Biochemist: A tryptophan stands out among the helices of this site on Cmr5, a type III-B CRISPR-associated protein from the Asgard group. We have a 73-residue minibinder against it.

The target sequence is MKILNFDEILKDYKGLTEIFKDKKLAQFGDNFINFIYSLAKSLVLKSPEGWKVSANVLAQALRESDLRKYAPKRASSHDIGDFAEALTAYTWLSKKITLEEATEILSKNLEGGIFADIKKEERTAIIAFTELFRKIKEKLDLK

The starting binder is MRESFEERLFRFLEAFLRKILRQLRRGERISKRDQSFLQQIRFNFGFLLEDGEISPERMRKLKALARKIRRFQ

Co-folded model of the target and the binder:
Amino acid sequence: MKILNFDEILKDYKGLTEIFKDKKLAQFGDNFINFIYSLAKSLVLKSPEGWKVSANVLAQALRESDLRKYAPKRASSHDIGDFAEALTAYTWLSKKITLEEATEILSKNLEGGIFADIKKEERTAIIAFTELFRKIKEKLDLK
Amino acid sequence: MRESFEERLFRFLEAFLRKILRQLRRGERISKRDQSFLQQIRFNFGFLLEDGEISPERMRKLKALARKIRRFQ
Repeated sequence: MKILNFDEILKDYKGLTEIFKDKKLAQFGDNFINFIYSLAKSLVLKSPEGWKVSANVLAQALRESDLRKYAPKRASSHDIGDFAEALTAYTWLSKKITLEEATEILSKNLEGGIFADIKKEERTAIIAFTELFRKIKEKLDLK
Repeated sequence: MRESFEERLFRFLEAFLRKILRQLRRGERISKRDQSFLQQIRFNFGFLLEDGEISPERMRKLKALARKIRRFQ
């Protein structure tokens, strides 16, 4: 099924505020982020397993990529995580980043990472998603 | 020759779905992580096909595995 057939998901956004507010887009983005993280990590570990990315990882990576400034000042960490999900979804659905690009950025930055410990994995994942979000910032022509 | 991204993607998705099917056939419990990843894979089938990330022939194989898995649910 073509992803563009989800017209209710990808709207005509007039700015980043509308993306921030779109919770359906964030829900789609949650699925996509976990999918590409699972794919990237499975490729690095050569083990076909499912994984999930915490809201804390996404929120911190959005801050480190200097994208936090596009969200409201009083947004919670959960809101910032949702924003990261929505931005990623938007960038992919609008064809500005490919699945291969996103997966390769994540897998490259997960190589050599420590996955035996939850806190060490979170640190590794923050680095990987920071680089993905920097690419998204570039693709969206944000300063 | 280096394996293309499509070949790598297909092999990992196929391997994952076959792992799940084996576990179900043995009566084993599927971990919460793997249940979530299965759902993510199913959700993205249409997109992967439409964008050409997976060829129609390979997608048919993945969907056949997914159908066998659904029979246990």

How do they meet?

Structural biologist: That tryptophan is the target's W92. Binder helix 2 runs past it and the target's F28 and F35, while helix 1 reaches the target's L39, L99 and the loop at P48. All structures and outcomes here are computed, not measured.

Biochemist: The starting binder is the current lead, and each mutant is built on and compared with whichever design holds that place. If F16T+I41V+D51E were made in the binder, would binding suffer?

Structural biologist: Yes, predicted binding suffers. In the binder, T16 only grazes target P48, where the phenylalanine lay against P48 and E49, and V41 nearly loses target F35. E51 keeps the salt bridge to target K95. The smaller side chains may cover too little surface, but no replacement is isolated.

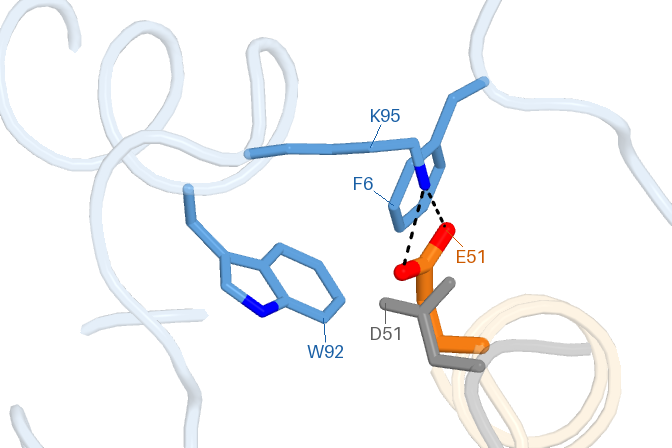
D51E near target F6, W92 and K95, with the old side chain gray, the new one orange and target residues blue. Here and below, any dashes link polar atoms that lie close in one sampled model; the discussion ignores those that don't recur across predictions.

Biochemist: If we make F16K, do we lose affinity?

Structural biologist: Yes, predicted affinity falls sharply. The model no longer places the binder reliably, so there are no new contacts to read. A flexible, charged lysine is probably a poor substitute for a ring against target P48.

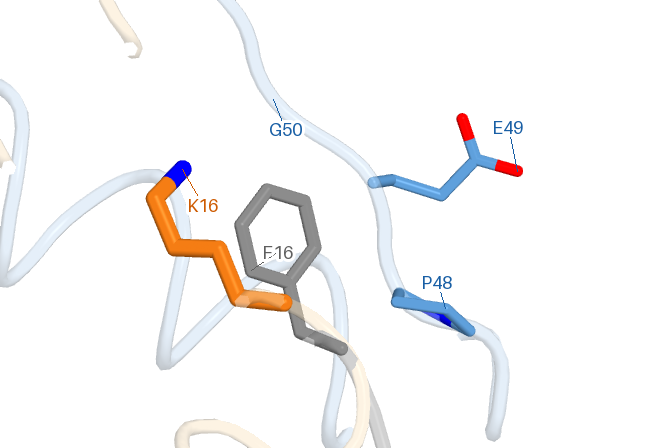
F16K with target P48, E49 and G50.

Biochemist: Does D51T give the target a stronger partner?

Structural biologist: No, a roughly equivalent one by prediction. Binder position 51 trades its salt bridge with target K95 for contact with target W92, so the charge pair appears dispensable. The current lead stays.

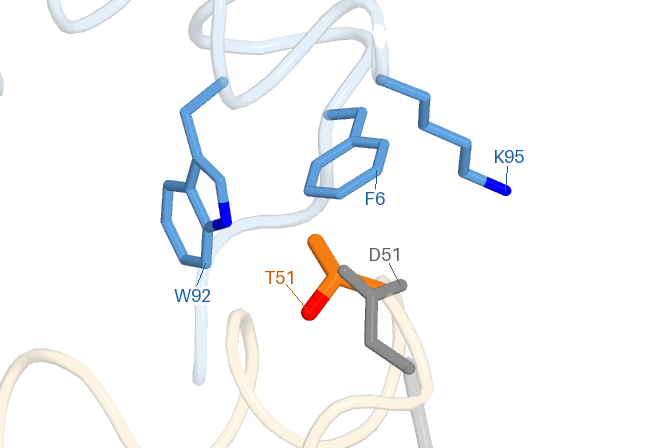
D51T with target F6, W92 and K95.

Biochemist: Is F37Y+F47L harmful or helpful to the complex?

Structural biologist: Harmful, in the model. The binder's Y37 keeps target F35, S38 and G50 but loses E49. Its L47 still meets target W92, exchanging I3 for F6 and F28. Either the added hydroxyl or the missing ring could be responsible.

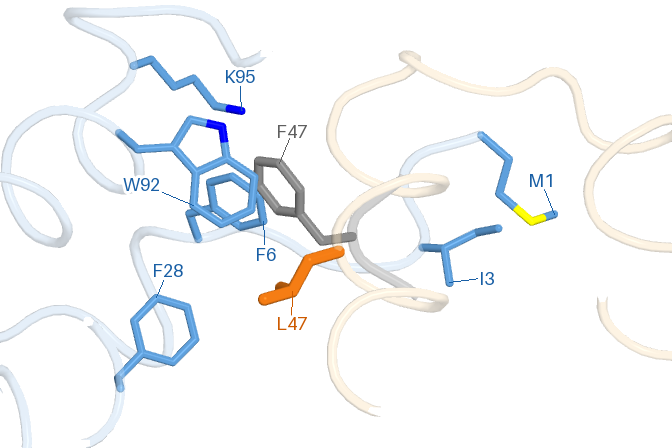
F47L with target M1, I3, F6, F28, W92 and K95.

Biochemist: Could F5L+A15P+E50R weaken the interaction?

Structural biologist: Yes, it is predicted to. Binder L5 loses the phenylalanine's contacts with target L39 and L99, and binder P15 loses the alanine's with target P48. The new R50 reaches target F6 and hydrogen-bonds to the W92 backbone, but the whole binder shifts. Proline may also distort helix 1, though I can't separate these effects.

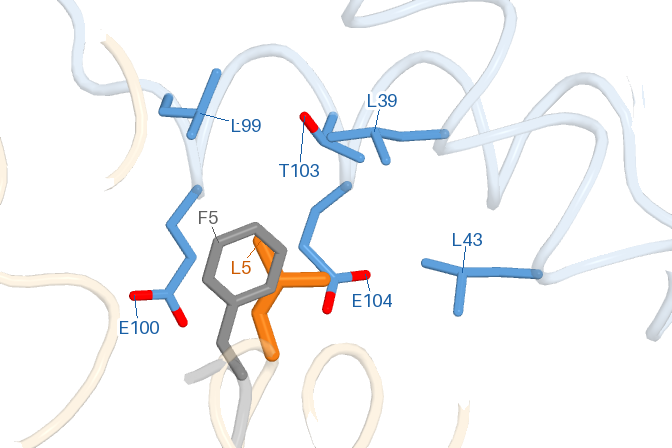
F5L with target L39, L43, L99, E100, T103 and E104.

Biochemist: If F16Y were made, would binding suffer?

Structural biologist: No, it should hold steady. The binder's tyrosine gives up target E49 but stays against P48. Aromatic faces pair well with proline rings, which may explain the tolerance. The current lead keeps its phenylalanine.

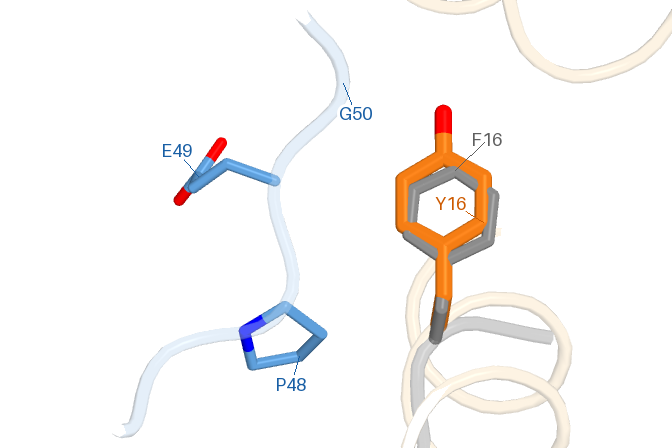
F16Y with target P48, E49 and G50.

Biochemist: If we make D51V, do we lose affinity?

Structural biologist: No, we gain predicted affinity. The salt bridge to target K95 goes and the valine rests against target W92, while binder F47 gains target L93. Threonine also reached W92 without a gain, so having a methyl in place of its hydroxyl probably suits this hydrophobic patch. This becomes the current lead.

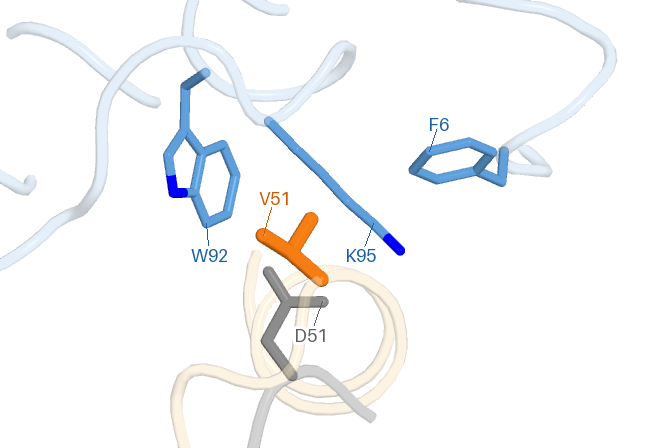
D51V with target F6, W92 and K95.

Biochemist: Would F37T make a stronger partner?

Structural biologist: No, a much weaker one is predicted. Binder F37 spans target F35, S38, E49 and G50, whereas threonine reaches only G50. Binder N44 also loses its hydrogen bond to target N31. The large ring seems to bridge the target's helix and loop.

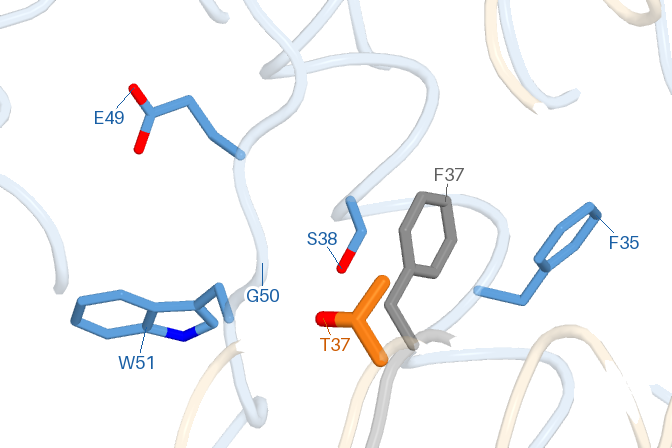
F37T with target F35, S38, E49, G50 and W51.

Biochemist: Is S36N+N44L+F47Y harmful or helpful?

Structural biologist: Very helpful, by prediction. Binder position 44 gives up its hydrogen bond to target N31 and lays a leucine against target F28 and F35. Binder Y47 remains among target F6, I9, F28 and W92, while N36 makes no lasting contact. Leucine is a plausible match for those aromatic rings, but the credit belongs to the set, which all carries into the current lead.

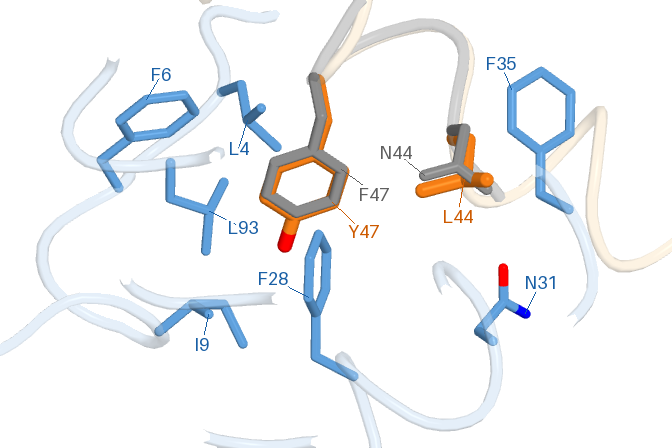
F47Y and N44L with target L4, F6, I9, F28, N31, F35 and L93.

Biochemist: Could F16L weaken the interaction?

Structural biologist: Yes, the model weakens it greatly. Leucine fails to hold target P48, and binder K19 and D34 lose their hydrogen bonds to the backbone of target P48 and G50. Hydrophobicity alone appears insufficient; the flat ring may steady this whole loop contact.

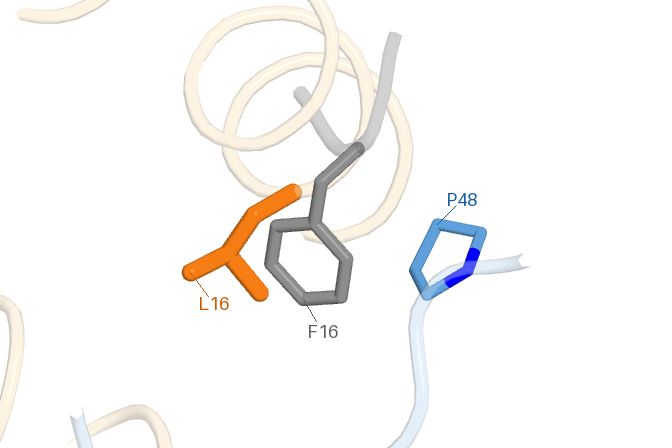
F16L with target P48.

Biochemist: If Y47H were made, would binding suffer?

Structural biologist: Yes, it is expected to. The binder's histidine keeps target F28 and W92, picks up I3 and L4, and hydrogen-bonds to the L4 backbone, but leaves F6 and I9. A smaller, more polar ring probably fills this hydrophobic pocket less well.

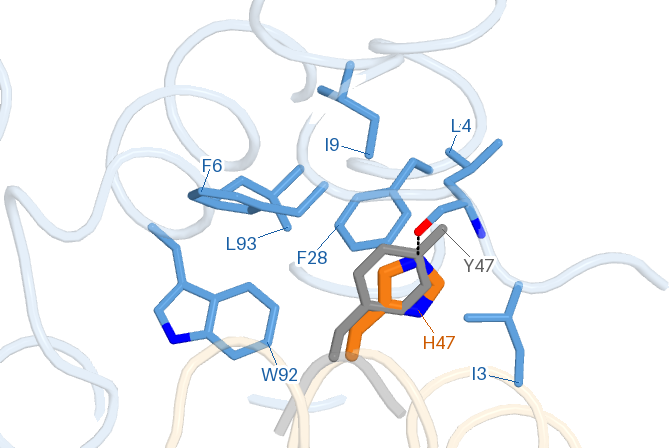
Y47H with target I3, L4, F6, I9, F28, W92 and L93.

Biochemist: If we make E53D, do we lose affinity?

Structural biologist: Yes, computed affinity falls. From a binder loop, E53 hydrogen-bonds to target W92 and the backbone of target L99. Aspartate still touches L99 but makes neither bond. The charge is unchanged, so the shorter reach is the likely cause.

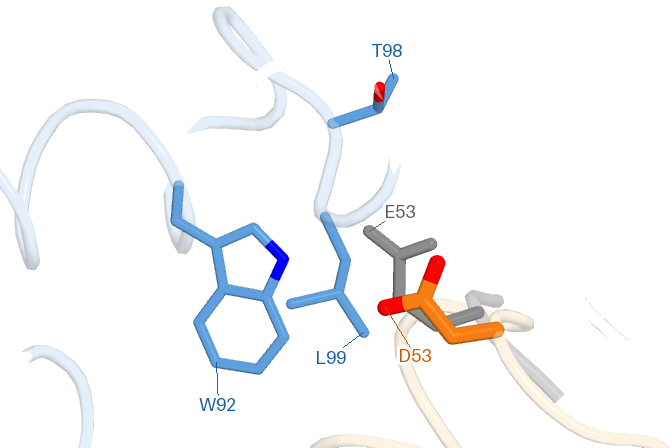
E53D with target W92, T98 and L99.

Biochemist: Does F12E+E53D give the target a stronger partner?

Structural biologist: No, a far weaker one by prediction, with no trustworthy placement. Binder F12 normally sits against target L39, S42 and P48, a mostly nonpolar surface ill suited to a carboxylate. E53D alone costs less, so F12E probably adds to the damage.

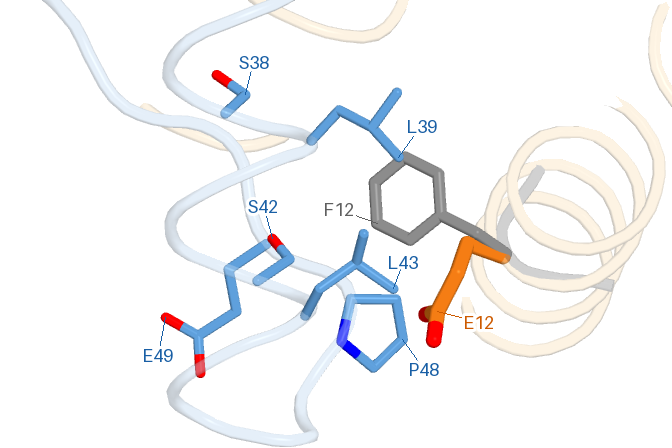
F12E, laid onto the earlier design's pose, with target S38, L39, S42, L43, P48 and E49.

Biochemist: Is K19F harmful or helpful?

Structural biologist: Very harmful, the model says. Binder K19 donates a hydrogen bond to the backbone of target P48. Phenylalanine cannot, and it finds no stable contact instead. Binder D34 also loses its bond to target G50, suggesting that these loop contacts depend on one another.

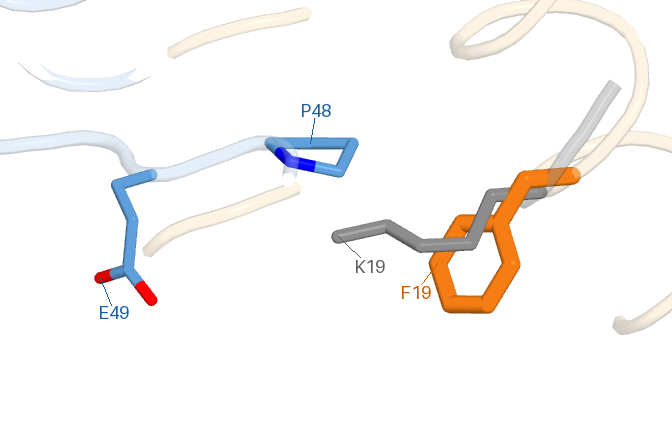
K19F with target P48 and E49.

Biochemist: Could R33G+Q40D weaken the interaction?

Structural biologist: Unlikely; it is predicted to strengthen it. Binder G33 largely gives up the arginine's contact with target G50 and W51. Binder D40 adds a hydrogen bond to target N31, which the glutamine only touched, and binder L44 gains target F32. A carboxylate suits that asparagine's amide, although neither replacement appears alone. Both join the current lead.

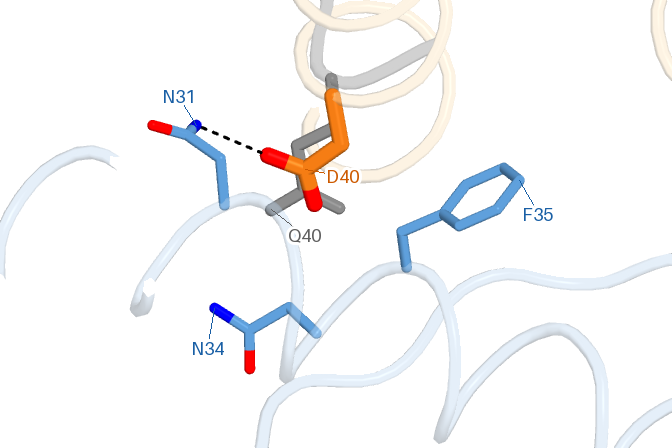
Q40D with target N31, N34 and F35.

Biochemist: If R8K+F16Q were made, would binding suffer?

Structural biologist: Yes, badly, according to the prediction. Binder K8 settles against target L43, which the arginine only brushed, and Q16 still touches target P48. However, binder F37 loses target F35 and S38, and binder D34 loses its bond to target G50. Removing the ring at 16 is my suspect, given the other mutants there, but R8K may contribute.

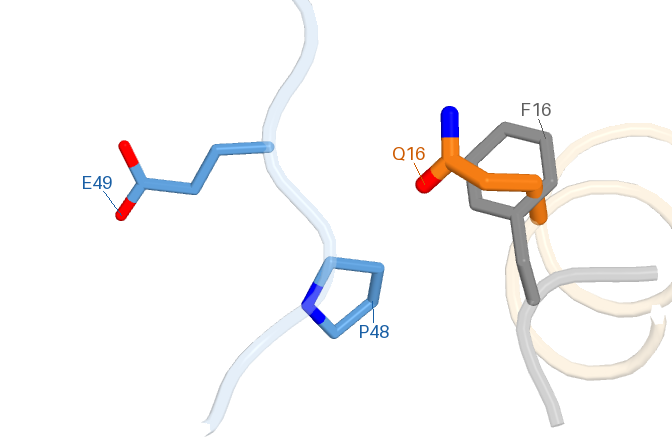
F16Q with target P48 and E49.

Biochemist: If we make L9M, do we lose affinity?

Structural biologist: No, predicted affinity is kept. Methionine meets target L39 and L99 just as the binder's leucine does, so either nonpolar chain seems adequate. The current lead retains leucine.

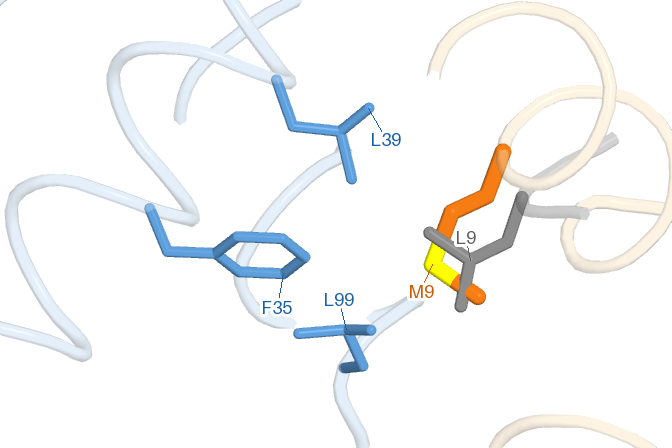
L9M with target F35, L39 and L99.

Biochemist: Would F16Q+E50V make a stronger partner?

Structural biologist: No, a much weaker one is expected. In the current lead, binder F16 meets target P48 and binder E50 meets target F6, but the mutant has no reliable arrangement to inspect. The result fits a need for a ring at 16 and says little about valine at 50.

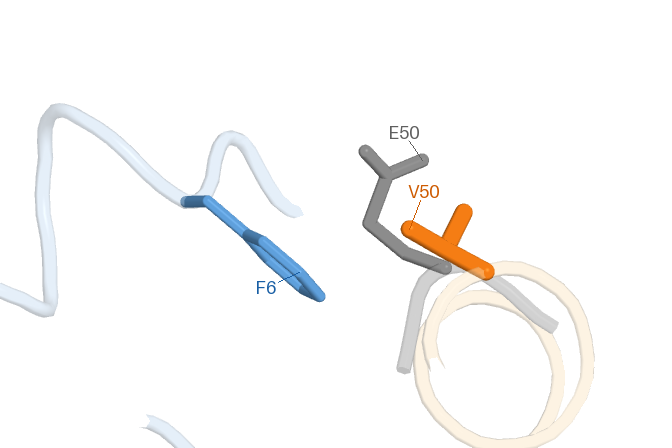
E50V with target F6.

Biochemist: Is F16Q+L17A+E50V harmful or helpful?

Structural biologist: Very harmful in the prediction, and again the binder's placement is uncertain. Binder L17 has no persistent target contact to lose. Shortening it doesn't rescue the other two replacements, and its own effect remains unknown.

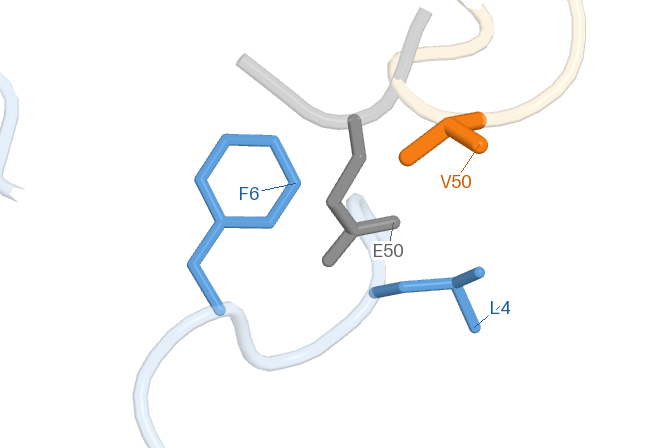
E50V with target L4 and F6.

Biochemist: Which design is best overall?

Structural biologist: The one carrying R33G+S36N+Q40D+N44L+F47Y+D51V. It is predicted to bind far better than the starting binder, with a confidently modelled interface.

Its sequence is MRESFEERLFRFLEAFLRKILRQLRRGERISKGDQNFLQDIRFLFGYLLEVGEISPERMRKLKALARKIRRFQ

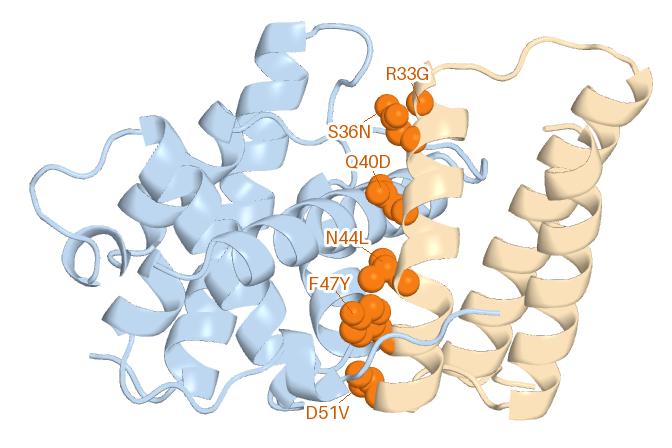
The final complex, with the target pale blue, the binder pale orange and side chains that differ from the start as orange spheres.

Biochemist: What does this target want from a binder?

Structural biologist: The predictions favor a hydrophobic face on binder helix 2: phenylalanine at 37 across target F35 and the adjoining loop, a large aromatic at 47 among target F6, I9, F28 and W92, and valine at 51 against W92. Leucine at 44 and aspartate at 40 fit beside target F35 and N31 respectively, though each is supported only in combination.

On binder helix 1, they favor phenylalanine or tyrosine at 16 against target P48, phenylalanine at 12, and leucine or methionine at 9. The polar contacts to keep are binder K19 and D34 with the target's loop backbone, and binder E53 with target W92 and L99.

They argue against nonaromatic residues at binder position 16, a small one at 37, histidine at 47, phenylalanine at 19, a shorter acid at 53 and probably a charge at 12. The salt bridge to target K95 need not be preserved.